# Sequential Variants of a Three-Helix Minibinder Against a MerR-Type HTH Domain

The target is an HTH merR-type domain-containing protein from Actinomycetes.

Target sequence: MDANYFDLSDDTPVYVISVAAQLSGLHPQTLRQYDRLGLVCPGRTAGRGRLYSTRDIIQLREVQRLSQEEGINLAGIKRILELENEALRLREEVHRLRAEMQMVRALIRYELPPGA

Starting binder sequence: SDEAEIFKIMSKIARKNPKLRKAFEQLLKAIKKNGGKGSAETIRDAIARFNDAFERENGDDDDDDDDDD

Structure prediction before any mutation:
């Protein structure tokens, strides 16, 4: 299943702060604040300043939703994002380990002689 | 996908700003090249042109650290 609409990685920093602000519905000052607080940290280019990726913009919109719709302060939002990242990493590790177990099981069945 | 959602928002912005419309149309053309599988380099260049058009209209500066007061 093609997860991307085109051949650009979600992590590629391409949007300048003014565009990212417009795409997220936030003021550029808010984007700078979120960067300083470690909530959403964009990439940098030499001499151009901050560049935001598609993933960064989606995260900006989620921070806005948590703040406005659920009334969670920024410290709480930062903790939520950290926990979500940890959960994602654990989920990927479980998937990787399951794939390895399937591979090991296949190799054992292939290499065991009949009647062993 | 996330990219499709971002492009819907960009389309809305370009609809409201005629000077951005040309840059967005070039971005759509880059995406549709090769049956909708345009190269990442071509798309990145088109987004850079959109950035430049947007900054020209708004004059934003990333290094503005005196935004308080």
């Amino acid at each position: 299943m093609d997860a991307n609409y085109f051949d650009l990685s979600d992590d590629t920093p391409v949007y300048v702060i003014s565009v990212a602000a417009q795409l997220s519905g936030l003021h550029p000052q808010t984007l700078r604040q979120y960067d300083r607080l470690g909530l959403v940290c964009p990439g940098r280019t030499a001499g151009r300043g901050r560049l935001y990726s598609t993933r960064d913009i989606i995260q900006l919109r989620e921070v806005q939703r948590l703040s406005q719709e659920e009334g969670i302060n920024l410290a709480g939002i930062k903790r939520i994002l950290e926990l979500e990242n940890e959960a994602l990493r654990l989920r990927e590790e479980v998937h990787r380990l399951r794939a390895e177990m399937q591979m090991v099981r296949a190799l054992i069945r292939y290499e065991l002689p009949p009647g062993a | 996908s996330d990219e499709a959602e971002i492009f819907k928002i960009m389309s809305k912005i370009a609809r409201k700003n005629p000077k951005l419309r040309k840059a967005f149309e070039q971005l759509l053309k880059a995406i549709k090249k090769n049956g909708g599988k345009g190269s990442a380099e071509t798309i990145r260049d088109a987004i850079a042109r959109f950035n430049d058009a947007f900054e020209r209209e708004n004059g934003d500066d990333d290094d503005d650290d005196d935004d308080d007061d």

Structures and binding outcomes alike are computed here, never measured, so every statement about binding is a prediction.

## 1. Phe50→Tyr with Asp62→Ala

The starting design is the first running best. Its Phe50, on helix 3, lies against target Val19, while Asp62, in the C-terminal loop, makes only light contact with target Ile17 and Arg32. This variant carries both mutations. The predicted effect is neutral, and the running best is unchanged. Tyr50 keeps the contact with Val19, Ala62 reaches nothing steadily, and the binder's Asn51 gains contact with target Tyr15. Tyr probably substitutes well because it retains the aromatic ring.

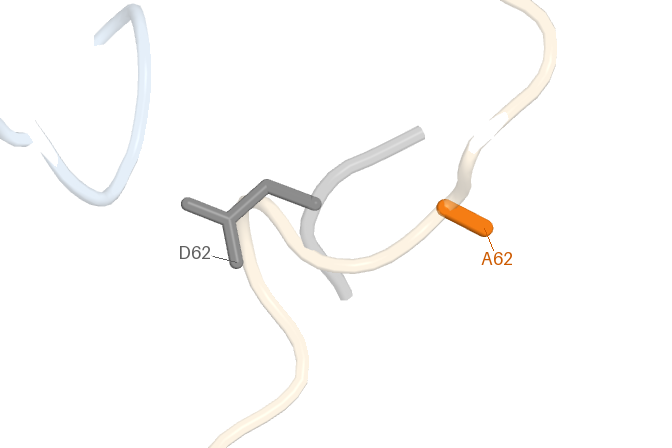
Close-up of Asp62→Ala, old side chain gray and new one orange, with the old binder laid onto the new pose; no target residue (blue) is close enough to be drawn. Only one of the repeated predictions is pictured each time, with dashes for its possible hydrogen bonds; some don't hold up in repeat predictions, and the text doesn't count them.

## 2. Arg44→Tyr

Arg44 sits on helix 3 of the binder and lightly touches target Leu8, Thr12 and Val14. The mutation replaces its positive charge with an aromatic ring. Predicted binding is weaker, so Arg44 stays. Tyr44 actually sits more firmly against the same target residues, so the local contacts do not explain the result. The salt bridge between the binder's Glu5 and target Arg61 disappears, which may be part of the cost.

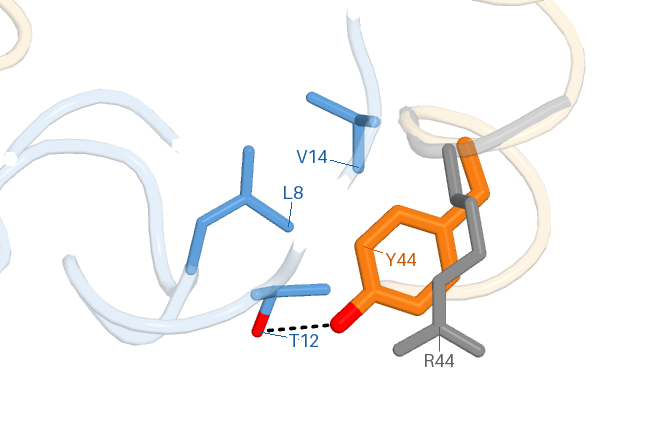
Close-up of Arg44→Tyr beside target Leu8, Thr12 and Val14.

## 3. Ile47→Met with Phe54→Tyr

Both mutations fall on helix 3. In the running best, Ile47 rests against target Val14 and Tyr15, and Phe54 fills a site lined by target Ser18, Val19 and Gln22. The predicted effect is strongly negative: the model no longer settles on one way of binding, so no new contacts can be read. The variant is dropped. Tyr54 keeps a ring but adds a polar hydroxyl, which may suit this site poorly; the pairing leaves Met47 equally open to blame.

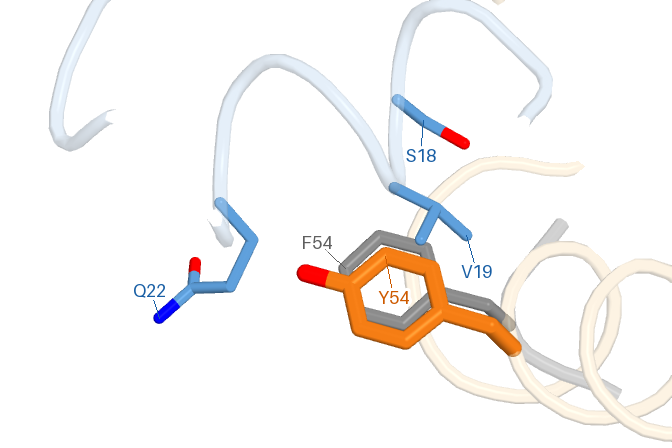
Close-up of Phe54→Tyr beside target Ser18, Val19 and Gln22.

## 4. Glu55→His with Asp67→Leu

Glu55, on helix 3, lies against target Val16. Asp67, in the C-terminal loop, has no steady partner on the target. With both replaced, predicted binding is far weaker and the binder has no dependable placement, so the running best stands. Each mutation removes an acidic side chain, a plausible loss beside a target surface that carries several arginines. Which of the two matters more cannot be told.

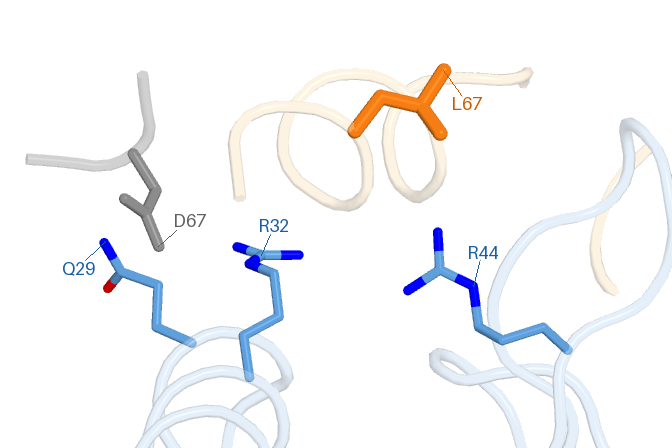
Close-up of Asp67→Leu, with the variant laid onto the earlier design's pose, near target Gln29, Arg32 and Arg44.

## 5. Glu5→Ile with Phe54→Leu

Glu5, on helix 1, forms a salt bridge with target Arg61, and Phe54 again occupies its site against target Ser18, Val19 and Gln22. This variant makes both positions aliphatic. It is rejected: the predicted effect is strongly negative, and the modelled complex loses its definition. Ile5 cannot pair with an arginine, and Leu54 lacks the aromatic ring. Either loss could contribute, but the variant does not separate them.

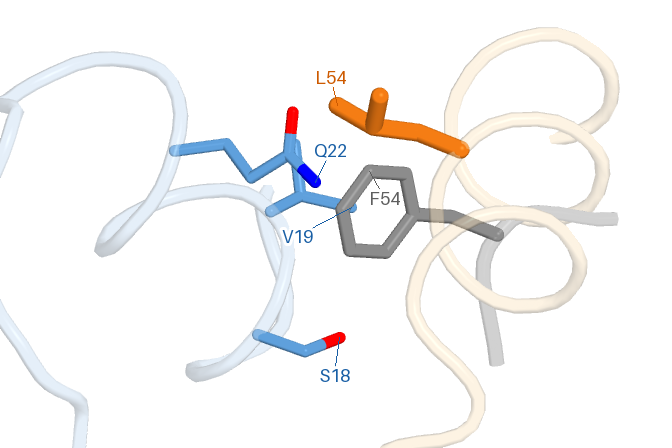
Close-up of Phe54→Leu beside target Ser18, Val19 and Gln22.

## 6. Asp2→Asn with Ala40→Val

Asp2, near the start of helix 1, rests against target Ile58 but places its negative charge close to that of target Asp10. Ala40, on helix 3, contacts target Leu8. Together, the mutations leave predicted binding about level, and neither is kept. Asn2 hydrogen-bonds to Asp10 and still meets Ile58, whereas Val40 only grazes target Asp7. Elsewhere, the binder's Ile31 reaches target Tyr5, and its Asp64 forms a salt bridge with target Arg32. The relief of charge repulsion at position 2 may be offset by the poorer contact at position 40.

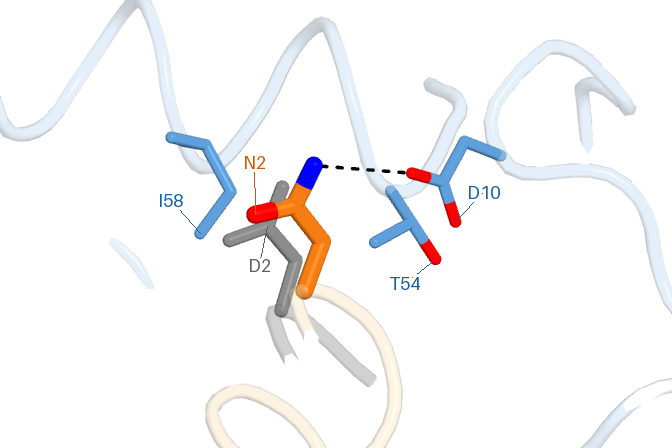
Close-up of Asp2→Asn beside target Asp10, Thr54 and Ile58.

## 7. Gly36→Ile with Ile43→Ser

Gly36 lies in the loop between helices 2 and 3 and just touches target Tyr5. Ile43, on helix 3, rests against target Phe6. Predicted binding is weaker with both changed, and the running best is retained. Ile36 finds no steady partner. Ser43 hydrogen-bonds to the backbone of Phe6 and contacts Phe6 and Leu8, while the binder's Leu27 and Ile47 also gain contact with Phe6. The likely cost is the loss of a large hydrophobic side chain at position 43, though Ile36 may share it.

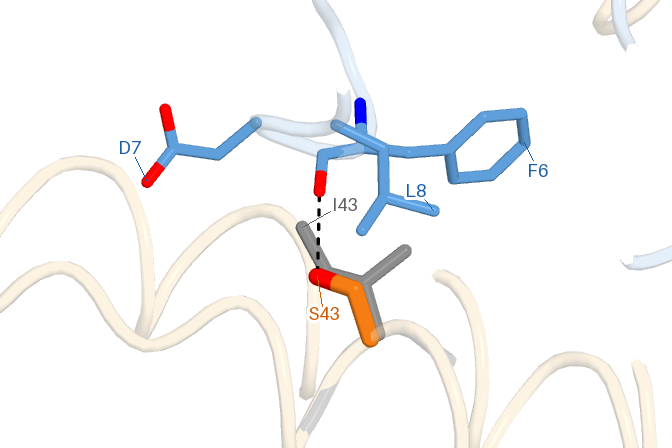
Close-up of Ile43→Ser beside target Phe6, Asp7 and Leu8.

## 8. Asp62→Gln

Asp62 returns, this time mutated alone; it has only light contact with target Ile17 and Arg32. Exchanging its charge for a neutral amide gives a predicted effect close to zero, and the mutation is not adopted. Gln62 has no steady contact. Farther away, the binder's Glu5 gains target Ile58 and its Glu3 loses target Thr54. The position probably lies too far toward the edge for its side chain to matter much.

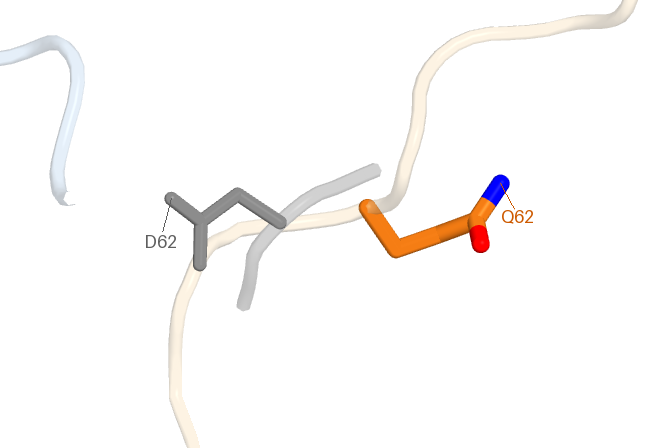
Close-up of Asp62→Gln, with the old binder laid onto the new pose; no target residue is close enough to be drawn.

## 9. Ile6→Val with Ile9→Leu

Both residues belong to helix 1. Ile6 rests against target Leu23, Ile57 and Ile58; Ile9 contacts target Leu23 and Arg61. The variant exchanges one aliphatic side chain for another at each site. The predicted effect is positive, and both mutations enter the running best. Val6 gives up Leu23 but meets Tyr15 and Thr54 along with Ile57 and Ile58, and Leu9 holds its previous partners. The binder's Glu5 gains Ile58 and its Ile13 gains Leu23, while Glu3 loses Thr54. The smaller Val may fit more comfortably, but the benefit belongs to the pair.

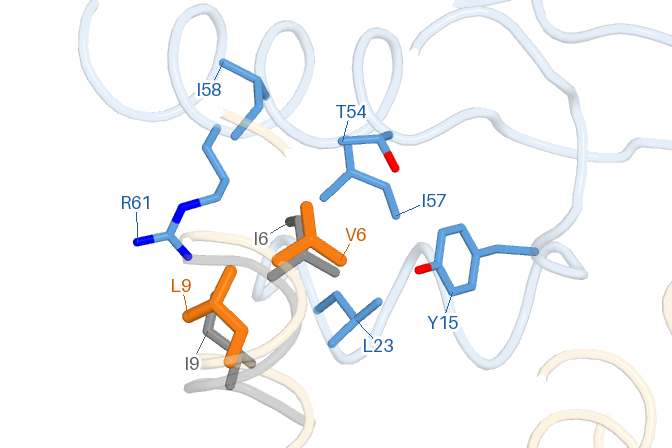
Close-up of Ile6→Val and Ile9→Leu beside target Tyr15, Leu23, Thr54, Ile57, Ile58 and Arg61.

## 10. Asp2→Ser with Glu55→Trp

In the new running best, Asp2 still sits near target Asp10 and against Ile58. Glu55 contacts target Val16 and now forms a salt bridge with target Arg48. This variant replaces both acids. Predicted binding is far weaker, with no reliable arrangement of the two proteins, and the variant is discarded. Trp55 is bulky and uncharged, so it cannot maintain the pairing with Arg48; that is a likely reason, although Ser2 is not excluded as a contributor.

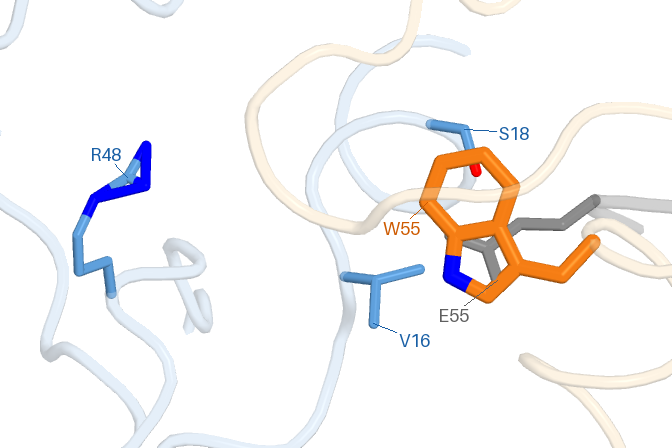
Close-up of Glu55→Trp beside target Val16, Ser18 and Arg48.

## 11. Met10→Phe with Phe50→Trp

Met10, on helix 1, lies against target Tyr15 and Leu23. Phe50, on helix 3, covers target Val19. The mutations place a ring at the first position and a larger ring at the second. The predicted effect is strongly negative, the bound arrangement becomes uncertain, and the running best remains. Rigid Phe10 or bulky Trp50 may fit badly where the existing side chains are accommodated, but the variant cannot say which.

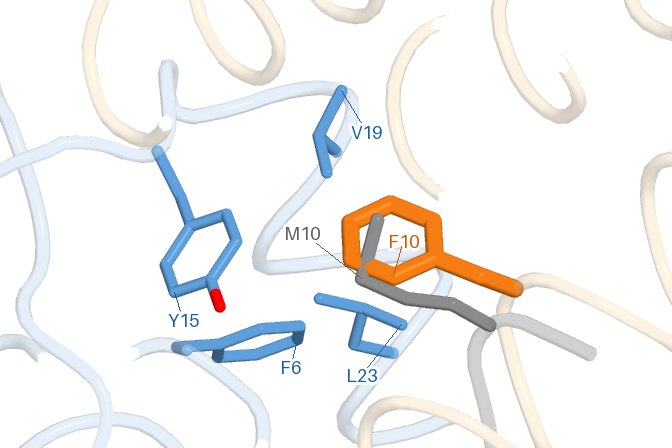
Close-up of Met10→Phe beside target Phe6, Tyr15, Val19 and Leu23.

## 12. Glu3→Asn

Glu3, on helix 1, contacts target Phe6 but brings a negative charge close to target Asp10. The single mutation keeps a polar side chain and removes the charge. Predicted binding is stronger, and Asn3 joins the running best. It hydrogen-bonds to the backbone of target Leu8 and to Asp10 and Thr54, also resting against Thr54. The binder's Asp2 gains a salt bridge with target Arg55, and its Ser39 a hydrogen bond to Asp7. In exchange, Glu5 loses its salt bridge with Arg61 and Leu9 its contact with Leu23. Less repulsion from Asp10 is the probable source of the gain.

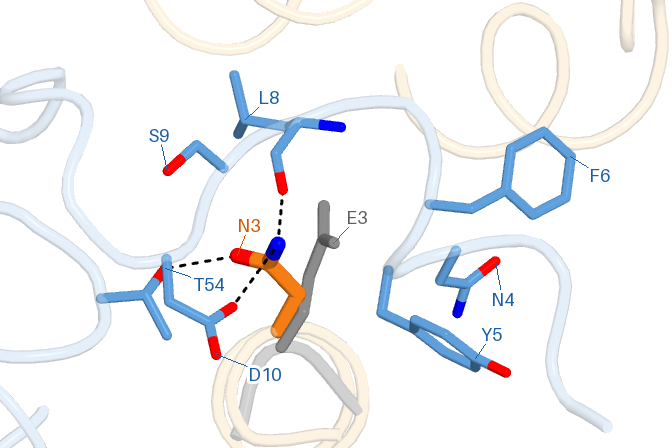
Close-up of Glu3→Asn beside target residues including Phe6, Leu8, Asp10 and Thr54.

## 13. Asn3→Lys with Phe54→Ile

The newly adopted Asn3 holds its hydrogen bonds to Leu8, Asp10 and Thr54 of the target, and Phe54 keeps its site at Ser18, Val19 and Gln22. With both mutated, predicted binding is far weaker, and neither is kept. Lys3 still hydrogen-bonds to the backbone of Leu8 and lies against Asp10, but loses Thr54. Ile54 touches the same residues as Phe54. Leu9 regains Leu23 and Asn51 meets Val19, while the polar links from the binder's Asp2 and Ser39 vanish. The contacts do not account for so large a drop; the missing aromatic ring at position 54 is one possibility.

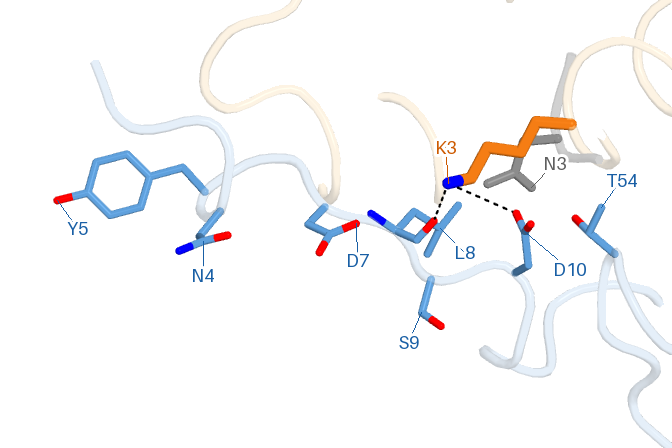
Close-up of Asn3→Lys beside target residues including Leu8, Asp10 and Thr54.

## 14. Ala4→Arg with Val6→Tyr

Ala4, on helix 1, has no steady partner. Val6 contacts target Tyr15, Thr54 and Ile57. This variant enlarges both side chains. The predicted effect is strongly negative, and the running best is kept. Arg4 only brushes target Asp2 and Phe6; Tyr6 meets Thr54 and Ile58 but loses Tyr15 and Ile57. The binder's Lys37 gains Tyr5, while Asp2, Glu5 and Ser39 lose their links to Arg55, Ile58 and Asp7. The added bulk probably disturbs the fit of helix 1, with the share of each mutation unresolved.

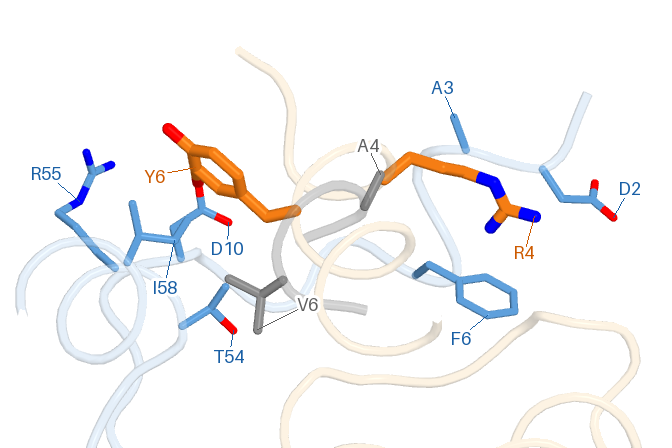
Close-up of Val6→Tyr and Ala4→Arg, with the old binder laid onto the new pose, near target residues including Phe6, Thr54 and Ile58.

## 15. Asn34→Ala

Asn34 lies in the loop after helix 2 and has no steady contact with the target. Its replacement by Ala is predicted to be neutral, and the running best does not change. Ala34 is equally uninvolved. The binder's Ala40 gains Leu8, while Asp2 loses its salt bridge with Arg55. A side chain that touches nothing on the target can plausibly be shortened at little cost.

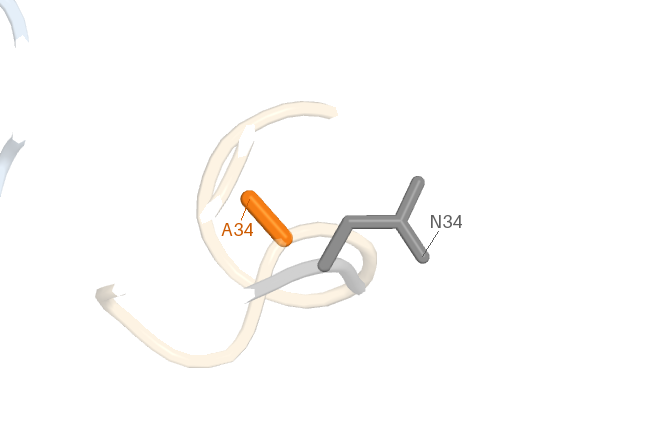
Close-up of Asn34→Ala; no target residue is close enough to be drawn.

## 16. Phe7→Leu

Phe7, on helix 1, makes slight contact with target Tyr15. Leu is smaller and not aromatic. Predicted binding is essentially unaltered, and Phe7 is retained. Leu7 has no steady target contact, and the binder's Asp2 and Ser39 lose their polar links to Arg55 and Asp7. The ring at position 7 probably contributes little directly.

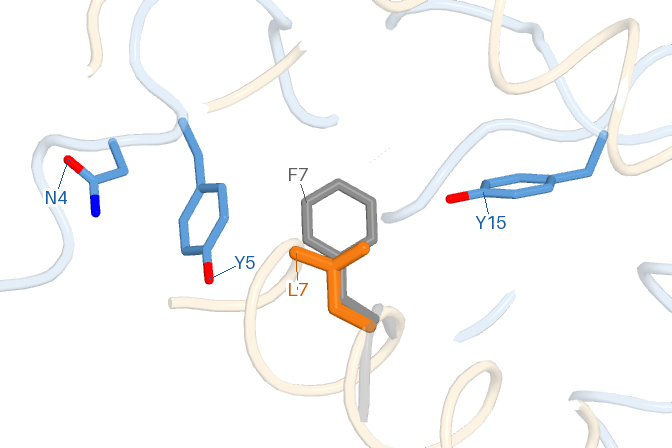
Close-up of Phe7→Leu beside target Asn4, Tyr5 and Tyr15.

## 17. Asn3→Leu with Ile13→Leu

Asn3 holds its hydrogen bonds to target Leu8, Asp10 and Thr54, while Ile13, farther along helix 1, rests against target Gln22 and Leu23. Both become Leu. Predicted binding is weaker, and the variant is set aside. Leu13 preserves the contacts of Ile13. Leu3 lies against Phe6 and Thr54, but its nonpolar side chain cannot replace the hydrogen bonds, and Ser39 also loses Asp7. Position 3 is the likelier source of the loss, though the pair is not separated.

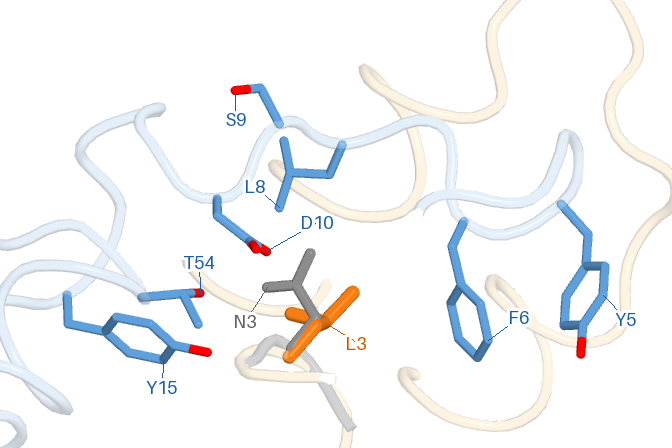
Close-up of Asn3→Leu beside target residues including Phe6, Leu8, Asp10 and Thr54.

## 18. Glu55→Asp

Glu55, on helix 3, contacts target Val16. Asp is shorter but carries the same charge. The predicted effect is neutral, and Glu55 remains. Asp55 exchanges the contact with Val16 for a hydrogen bond to target Ser18. Preserving the negative charge may be what makes this mutation tolerable.

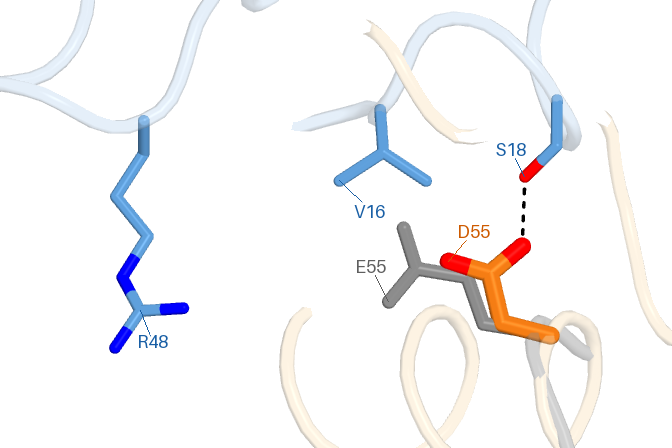
Close-up of Glu55→Asp beside target Val16, Ser18 and Arg48.

## 19. Asp2→Arg with Phe7→Tyr

Asp2 contacts target Ile58 and forms a salt bridge with target Arg55, yet remains close to the like charge of target Asp10. Phe7 only skims target Tyr15. The variant reverses the charge at position 2 and adds a hydroxyl at position 7. Predicted binding is stronger, and both mutations are carried forward. Arg2 lies against Asp10 and Ile58, with its backbone hydrogen-bonded to Asp10; Tyr7 has light contact with Leu8 and Tyr15. The binder's Ser1 gains a hydrogen bond to Asp10, whereas Asn3 loses its own and Ser39 loses Asp7. A positive charge near Asp10 plausibly helps, but Tyr7 may contribute.

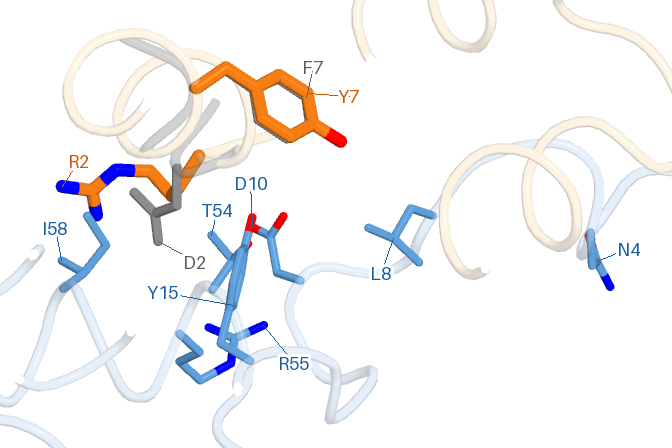
Close-up of Asp2→Arg and Phe7→Tyr beside target residues including Leu8, Asp10, Tyr15 and Ile58.

## The Final Design and What the Target Favors

This last variant is the overall best, with predicted binding far stronger than that of the starting design. It combines Asp2→Arg, Glu3→Asn, Ile6→Val, Phe7→Tyr and Ile9→Leu.

Final binder sequence: SRNAEVYKLMSKIARKNPKLRKAFEQLLKAIKKNGGKGSAETIRDAIARFNDAFERENGDDDDDDDDDD

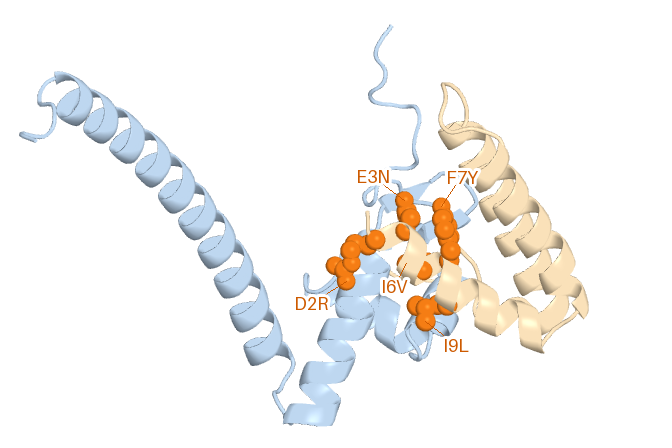
The whole final complex, with the target pale blue, the binder pale orange and the side chains that differ from the start shown as orange spheres.

The predictions favor a binder that presents helices 1 and 3 to this target. Near target Asp10, they favor removing negative charge: Asn at position 3 is supported by a single mutation, while Arg at position 2 is supported only alongside Tyr7. Farther along helix 1, positions 6, 9, 10 and 13 supply hydrophobic contacts, with modest aliphatic side chains at 6 and 9; Tyr6 fares badly, though only in company with Arg4.

On helix 3, the predictions favor hydrophobic side chains at positions 43 and 47, Arg at 44, and an aromatic Phe or Tyr at 50. Phe54 deserves particular caution: Tyr, Leu and Ile all accompany large losses, but never as single mutations. Position 55 appears to want an acid, since Asp is tolerated while His and Trp appear only in failing pairs. Positions 34 and 62, by contrast, seem free to vary. The main things to avoid are acidic side chains beside Asp10, loss of the acid at position 55, and untested bulk on the buried faces of either helix.